# Side-chain replacements in a minibinder against a YopX domain protein

The site on this YopX protein domain-containing protein mixes an exposed β-strand, nonpolar side chains and charged loops. The chemical problem is to satisfy backbone hydrogen bonds and cover greasy surface without stranding polar groups away from water. All structures and binding effects here are computed, not measured.

Target sequence: MMPKYRVWDTETKKICEVVALDLHNSEVSYSTKENEYGKVIKEFIKTEKMADVELMQSIGINLCGRELYEGDILKVVSTKLWGIERDKTYIYLDATGVVTRDHIGTMIGDVQLMRVFDAEEVREMPTIEYLGNKFENPELLEEIE

Starting binder, 64 residues: RIEVRIGGVTVTVDFGERFTEEDLEAILEFALEHFGGFRRETLRRLRREFRRAIRRYFRRFFRR

The binder's second strand pairs with the target backbone at Tyr90, Tyr92 and Asp94. Its first helix lies over target Trp82 and Ile91, and the following loop runs past target Leu93 toward Asp110. Each variant is built on, and compared with, the working design, the best sequence up to that point.

## Thr12→Ile + Phe35→Val + Leu43→Ala

Computationally, this variant binds more favorably than the starting binder. Ile12 keeps threonine's backbone pairing and side-chain contact with target Tyr92. In the loop, Val35 still covers target Ile91 and Leu93 but gives up phenylalanine's contact with Lys80. Position 43, in the second helix, makes no lasting contact either way.

Binder residues 34, 36 and 39 gain hydrogen bonds to target Lys80, Gln112 and Thr100, respectively. A smaller residue 35 may let the loop settle, though no replacement is isolated. All three enter the working design.

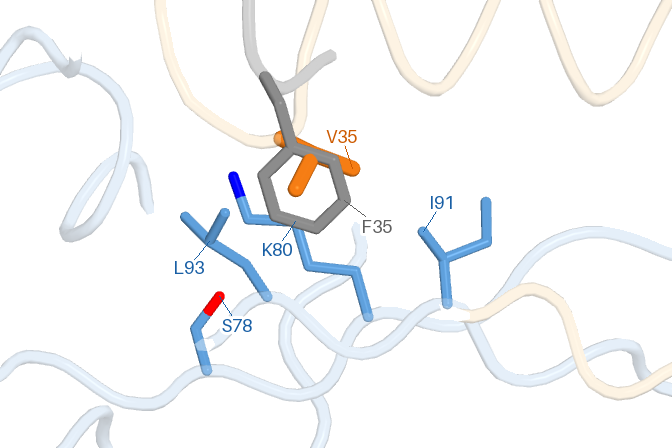
Phe35→Val beside target Ser78, Lys80, Ile91 and Leu93, with the old side chain gray, the new one orange and target residues blue. Throughout, dashed lines are the polar contacts of just the one model drawn; the text goes by what most predictions agree on, which may be fewer bonds.

## Arg18→Pro + Val35→Asp

With these two loop replacements, the binder is predicted to grip far more loosely than the working design. Pro18 loses arginine's salt bridge to target Asp87, and Asp35 leaves target Ile91 and Leu93. A carboxylate is costly to strip of water against hydrocarbon, which may explain its withdrawal, but either loss could matter. Neither replacement is kept.

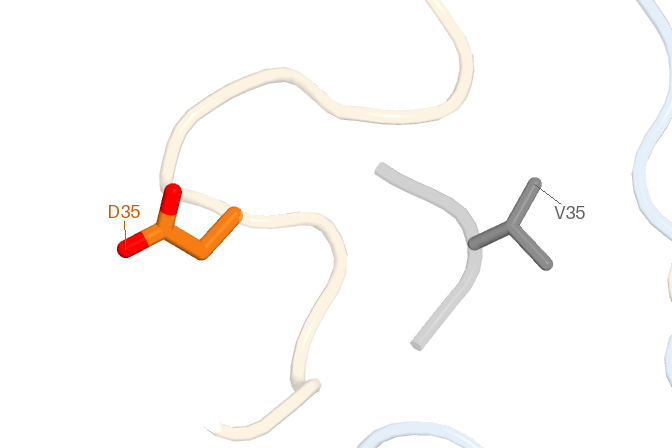
Val35→Asp, with the old binder laid onto the new pose and no target residue close enough to draw.

## Val9→Ile + Val35→Asn

This pair greatly weakens predicted affinity. On the second strand, Ile9 touches target Val111 just as valine does. Asn35 abandons target Ile91 and Leu93 and only grazes Lys80 and Arg115, while binder Arg39 loses hydrogen bonds to target Thr100 and Gly109. Since asparagine is neutral, the trouble at 35 may be polarity rather than charge alone. The pair is dropped.

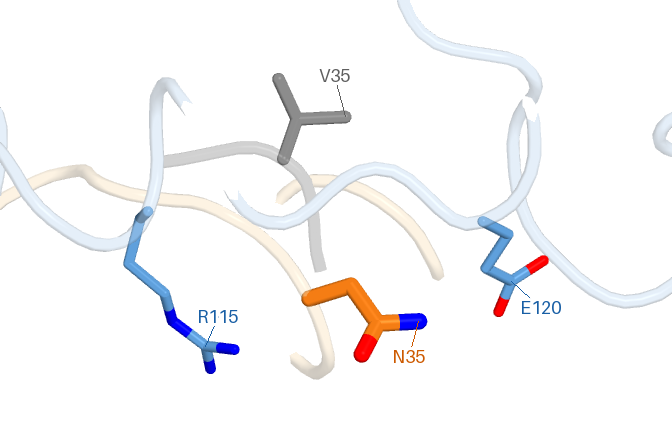
Val35→Asn near target Arg115 and Glu120, with the old binder laid onto the new pose.

## Gly16→Glu + Ala26→Ser

These replacements make for a stronger binder in the model. Ser26, in the first helix, reaches target Trp82, which alanine does not. Loop residue 16 has no persistent contact before or after. Nearby, binder Asp14 and Phe19 gain contacts with target Thr89, and Arg18 bonds to the backbone of target Arg86. Replacing a flexible glycine might steady this loop, but the two contributions cannot be separated. Both are carried forward.

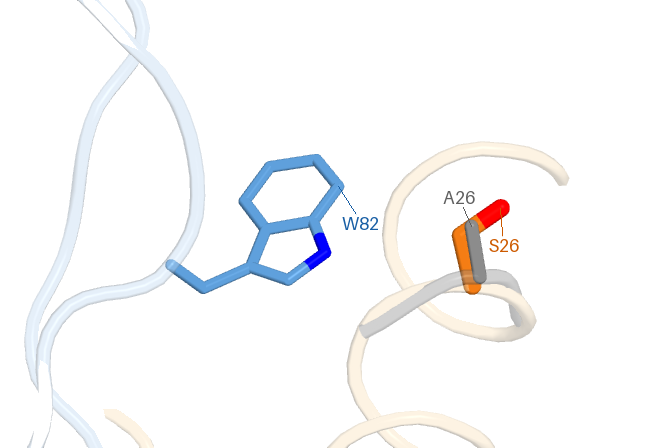
Ala26→Ser next to target Trp82.

## Val9→Ile + Phe50→Ala

The variant carrying this pair is computed to bind less favorably than the working design. Ile9 again preserves the contact with target Val111, and position 50, in the second helix, stays off the interface. Elsewhere, binder Val13 loses target Ile91, and Glu17 approaches the like-charged target Asp87. Removing a large ring could loosen the binder's own fold, although the local contacts do not establish a cause. Both are discarded.

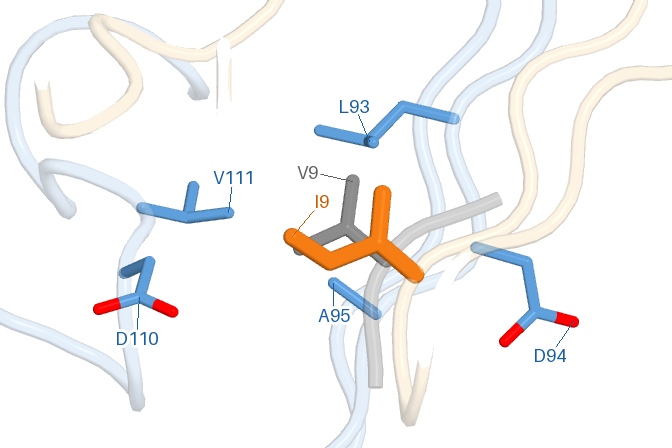
Val9→Ile among target Leu93, Asp94, Ala95, Asp110 and Val111.

## Phe15→Gln + Ile27→Val + Phe30→Val

Once these replacements are made, the expected grip is much looser. Gln15 hydrogen-bonds to target Thr89, which phenylalanine only brushes. In the first helix, however, Val27 trades target Trp82 and Ile91 for Thr89, and Val30 meets Trp82 and Ile91 with a much smaller side chain. Binder Arg18 also loses its salt bridge to target Asp87. Thinner nonpolar coverage plausibly outweighs the new hydrogen bond, and the working design stands.

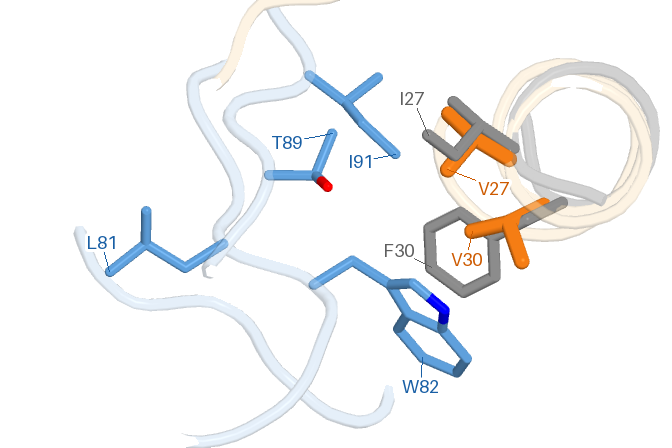
Phe30→Val and Ile27→Val with target Leu81, Trp82, Thr89 and Ile91.

## Asp14→Glu + Glu33→Asp + Val35→Ala

Predicted affinity falls sharply with this set. Glu14 keeps the strand pairing with target Tyr90 and exchanges a backbone bond to Thr89 for contacts with Tyr92. Asp33, at the end of the first helix, retains its backbone bond to target Arg115. Ala35 bonds to target Lys80 through its backbone but no longer covers Ile91 or Leu93, suggesting that a methyl group is too short. Binder Phe19 also slips off target Trp82 and Thr89. Nothing is retained.

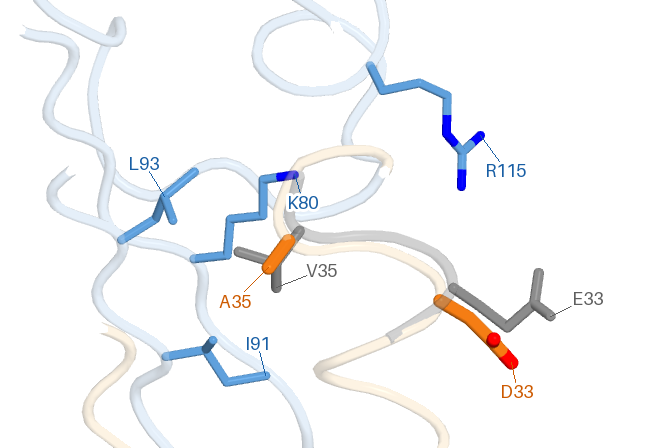
Val35→Ala and Glu33→Asp with target Lys80, Ile91, Leu93 and Arg115.

## Val35→Tyr + Arg39→Tyr

The two tyrosines leave a far weaker binder, by prediction. Tyr35 keeps valine's contacts, adds target Ser78 and bonds to the Ile91 backbone. Tyr39 still touches target Met107 and Asp110 and hydrogen-bonds to Asp102, but arginine's salt bridges to both aspartates vanish, along with its bonds to Thr100 and Gly109. A neutral phenol seems a poor substitute for a cation in this acidic region, though bulk at 35 may also cost something. The pair is set aside.

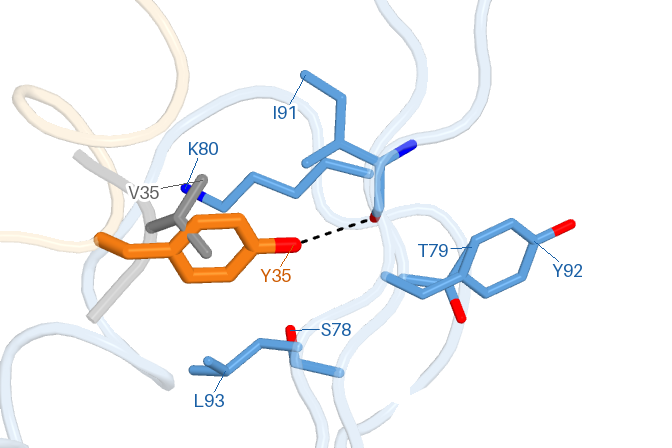
Val35→Tyr among target Ser78, Thr79, Lys80, Ile91, Tyr92 and Leu93.

## Asp14→Gly + Phe19→Asn

In the calculation, this variant binds comparably to the working design. Gly14 loses the bond to target Thr89 but still pairs with Tyr90, an interaction that needs no side chain. Asn19 gives up phenylalanine's contacts with target Trp82 and Asp87 and only skims Thr89. Binder Glu16 gains a contact with target Lys88, perhaps in compensation. The ring at 19 appears dispensable here, but without a gain the pair is not adopted.

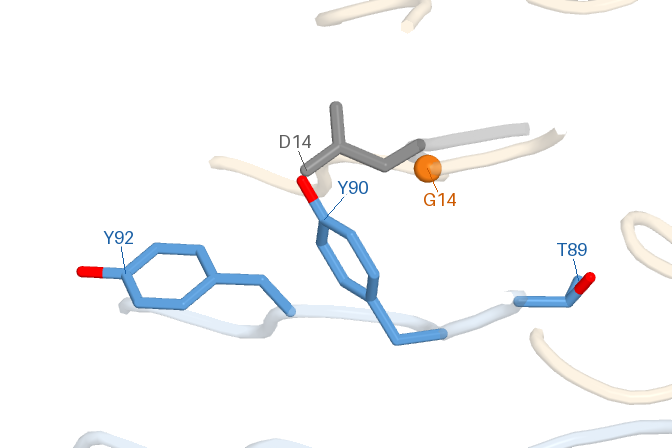
Asp14→Gly beside target Thr89, Tyr90 and Tyr92.

## Gly8→Asp + Val35→Met

With this pair, the modelled grip is looser. Asp8, in the loop before the second strand, rests against target Thr96 and Ile144 but loses glycine's backbone bond to Ile144. Met35 keeps valine's contacts and adds target Tyr92. The lost backbone bond or the cost of ordering a flexible methionine could be responsible. Gly8 and Val35 stay.

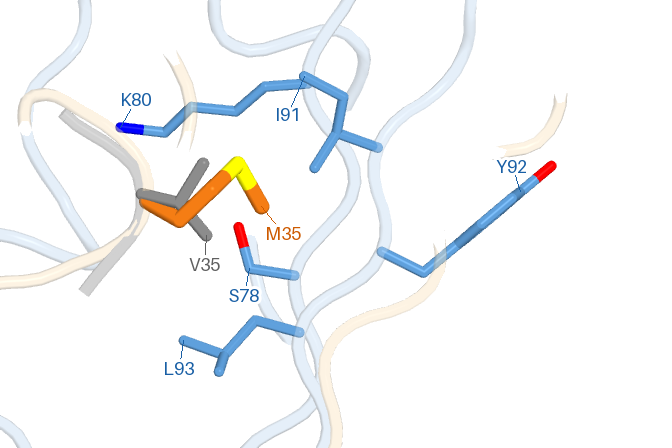
Val35→Met among target Ser78, Lys80, Ile91, Tyr92 and Leu93.

## Ile12→Lys + Ile27→Tyr

This combination greatly reduces computed affinity. Lys12 preserves both the pairing and the side-chain contact with target Tyr92. Tyr27 keeps target Trp82 but loses Ile91, while binder Val13 and Phe19 lose Ile91 and Trp82, respectively. The larger ring may fit poorly between helix and target, and lysine is also less suited to a strand than isoleucine. Neither is carried forward.

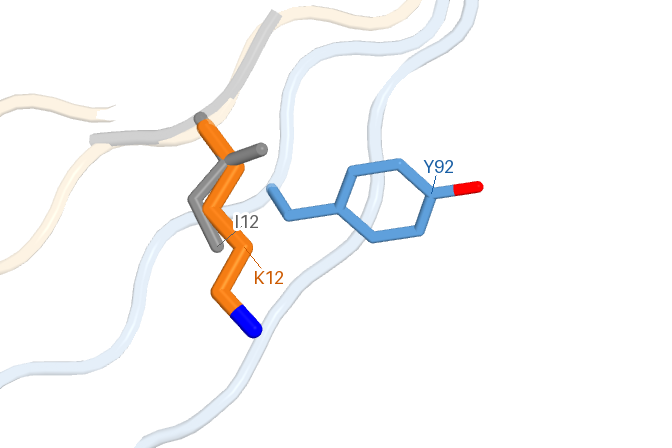
Ile12→Lys next to target Tyr92.

## Val11→Ile + Phe19→Lys + His34→Asn

These three leave a binder predicted to be about equally good. Strand residue 11 remains at the fringe of target Ile91, Tyr92 and Leu93, and Asn34 keeps histidine's backbone bond to target Lys80. Lys19 gives up the ring's contact with target Trp82 but forms a salt bridge with Asp87 and a hydrogen bond with Thr89. Polar contacts may roughly repay the lost nonpolar ones. The working design is unchanged.

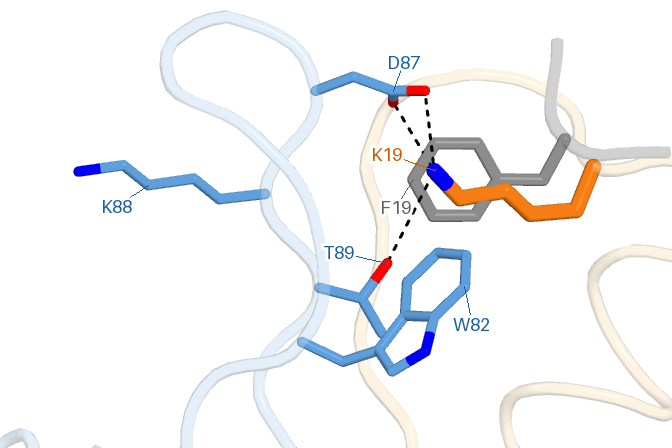
Phe19→Lys with target Trp82, Asp87, Lys88 and Thr89.

## Val11→Thr + Ile12→Val + Phe19→Tyr

Computationally, this variant binds far less favorably than the working design. The model cannot place it on the target with confidence, so contacts cannot explain the result. Beforehand, Val11 lies near target Ile91, Ile12 pairs with Tyr92, and Phe19 covers Trp82, Asp87 and Thr89. The added hydroxyls might disturb the fold or interface, but that is conjecture. All three are dropped.

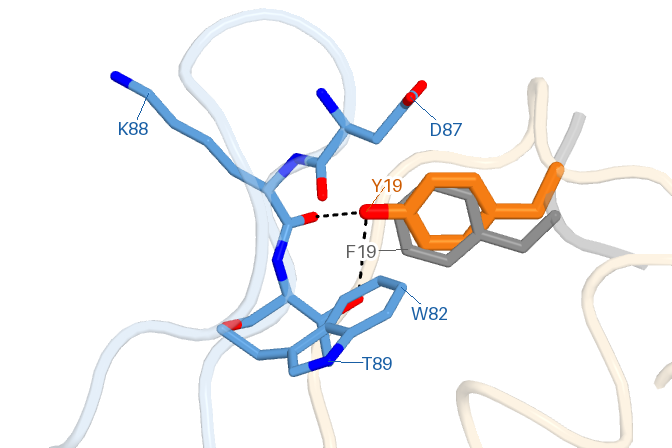
Phe19→Tyr with target Trp82, Asp87, Lys88 and Thr89.

## Phe19→Lys + Phe30→Tyr

Once these replacements are made, the binder is expected to grip more tightly. Lys19 leaves target Trp82 and Asp87 and now lies along Thr89, hydrogen-bonding to it. Tyr30 preserves the aromatic contact with target Trp82 and Ile91, with no evident bond from its hydroxyl. Binder Phe15 and Glu16 gain contacts with target Thr89 and Lys88, respectively.

Lys19 brings no net gain in the earlier combination, which hints at a role for Tyr30, but its partners differ there. Both join the working design.

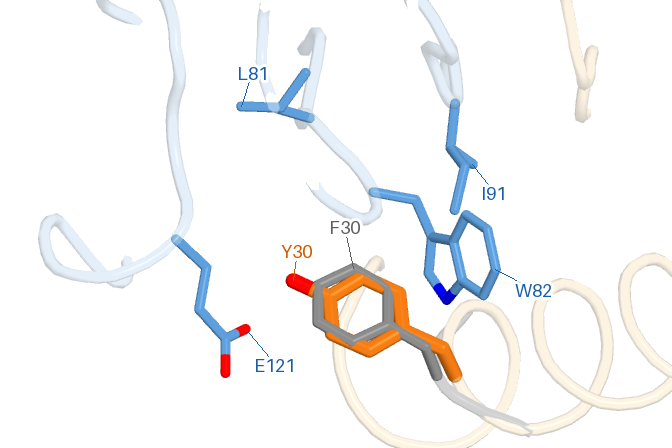
Phe30→Tyr among target Leu81, Trp82, Ile91 and Glu121.

## Glu16→Gln + Arg39→Asn

This pair lowers predicted affinity. Gln16 loses its charge and most of its contact with target Lys88. Asn39 manages a hydrogen bond to target Asp110 but forfeits the salt bridges and the reach to Thr100, Asp102, Met107 and Gly109. Together with the Tyr39 variant, this suggests that the region favors a long cation, although neither variant changes 39 alone. The pair is not kept.

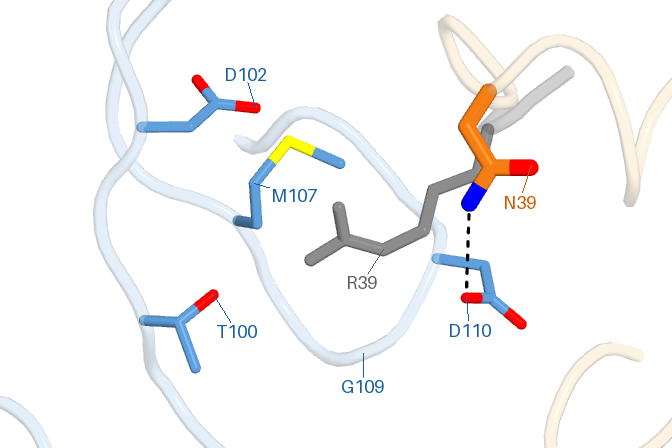
Arg39→Asn with target Thr100, Asp102, Met107, Gly109 and Asp110.

## Arg1→Met + Val11→Ile

The result is an equally good binder in the model. Residue 1 stays clear of the target, and Ile11, like valine, makes only glancing contact with target Ile91, Tyr92 and Leu93. The extra carbon apparently finds nothing useful to cover. The working design stays as it is.

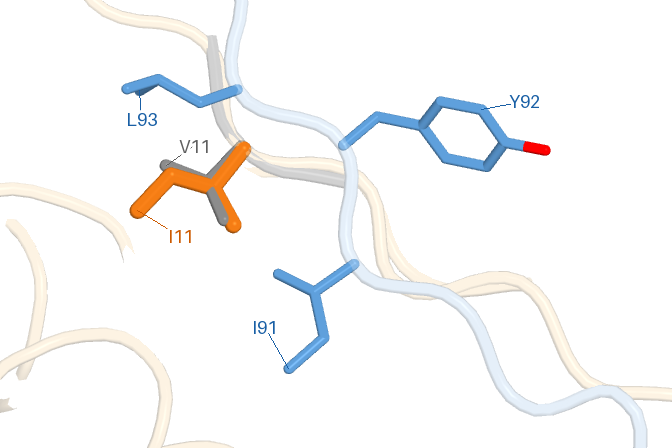
Val11→Ile near target Ile91, Tyr92 and Leu93.

## Val11→Ile + Asp23→Glu + Tyr30→Glu

The computed binding of this variant is less favorable. Ile11 remains peripheral, and Glu23, in the first helix, newly reaches target Trp82. Glu30 still touches target Trp82 and Ile91, adding a hydrogen bond to Trp82 and a salt bridge to Lys80, but it sits near the like-charged Glu121. Repulsion and the lost ring probably outweigh those additions, though Glu23 cannot be excluded. The set is discarded.

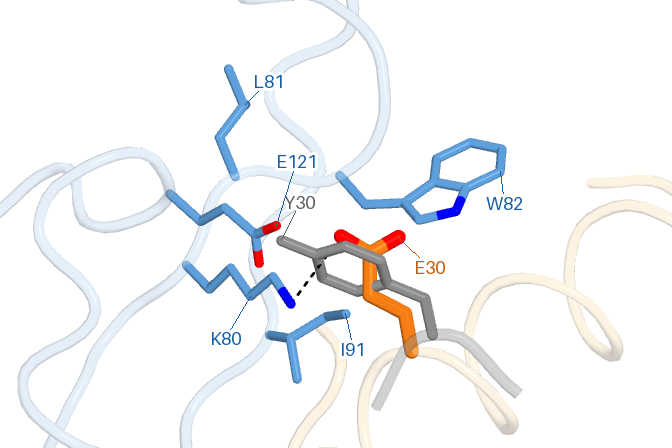
Tyr30→Glu among target Lys80, Leu81, Trp82, Ile91 and Glu121.

## Gly7→Arg + Glu16→Asp + His34→Met

With these replacements, the predicted hold loosens. Loop residue 7, formerly just brushing target Ile144, forms a salt bridge with Asp110. The shorter Asp16 leaves target Lys88 and sits near the like-charged Asp87, while Met34 loses the backbone bond to target Lys80. Binder Lys19 swings from target Thr89 to Asp87. The new salt bridges seem not to cover the losses, and none of the three is adopted.

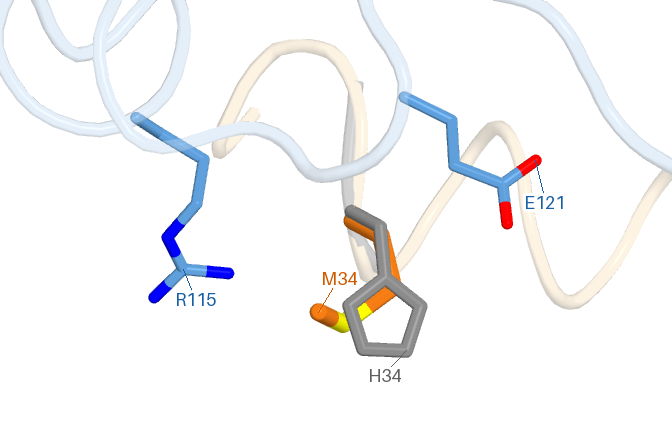
His34→Met near target Arg115 and Glu121.

## Phe15→Val + Lys19→Ser

This pair greatly weakens modelled affinity. Both old side chains lie against target Thr89, and neither shorter one holds any lasting contact. Binder Glu16 also loses target Lys88. Because Asn19 is tolerated with Phe15 present, the cost may come from losing the ring at 15 or from shortening both residues together. Neither is kept.

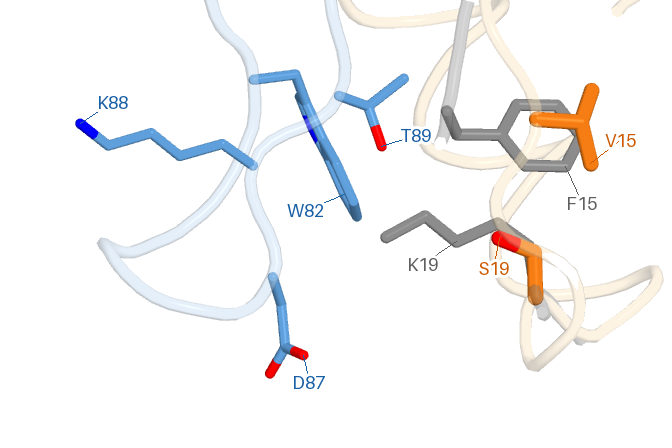
Lys19→Ser and Phe15→Val with target Trp82, Asp87, Lys88 and Thr89.

## The resulting design

The best design overall carries Thr12→Ile + Gly16→Glu + Phe19→Lys + Ala26→Ser + Phe30→Tyr + Phe35→Val + Leu43→Ala. It is predicted to bind far better than the starting binder, with a confidently modelled interface.

Final sequence: RIEVRIGGVTVIVDFEERKTEEDLESILEYALEHVGGFRRETARRLRREFRRAIRRYFRRFFRR

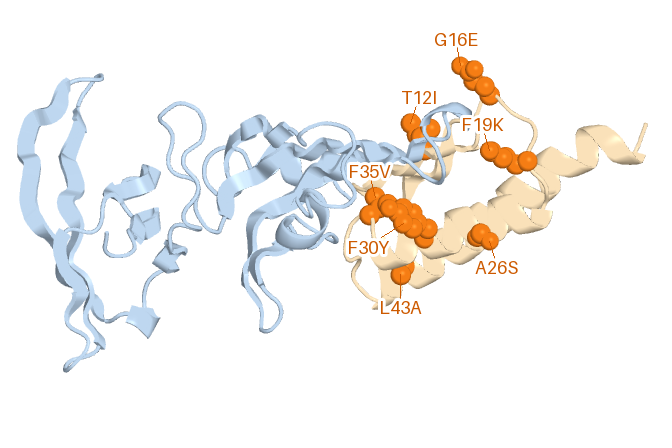
The whole final complex, with the target pale blue, the binder pale orange and side chains that differ from the start as orange spheres.

## What this target wants from a binder

The predictions favor a strand paired with target Tyr90, Tyr92 and Asp94 through binder positions 14, 12 and 10, with Gly8 bonding to target Thr96 and Ile144. Over target Trp82 and Ile91, they favor isoleucine at 27 and an aromatic ring at 30. At 35, compact, nonpolar valine best suits target Ile91 and Leu93, with binder Phe38 alongside on target Leu93 and Val111. Arg39 supplies the reach and positive charge for target Asp102 and Asp110. Binder Phe15, Glu16 and Lys19 cover target Lys88 and Thr89, although position 19 allows some variety.

The predictions disfavor polar or very small residues at 35, neutral ones at 39, shortening 15 and 19 together, and acids placed near target Asp87 or Glu121. Every variant combines replacements, so these preferences remain inferences. Throughout, an added hydrogen bond or salt bridge is a poor guide to predicted affinity when it comes with the loss of nonpolar coverage or established bonds.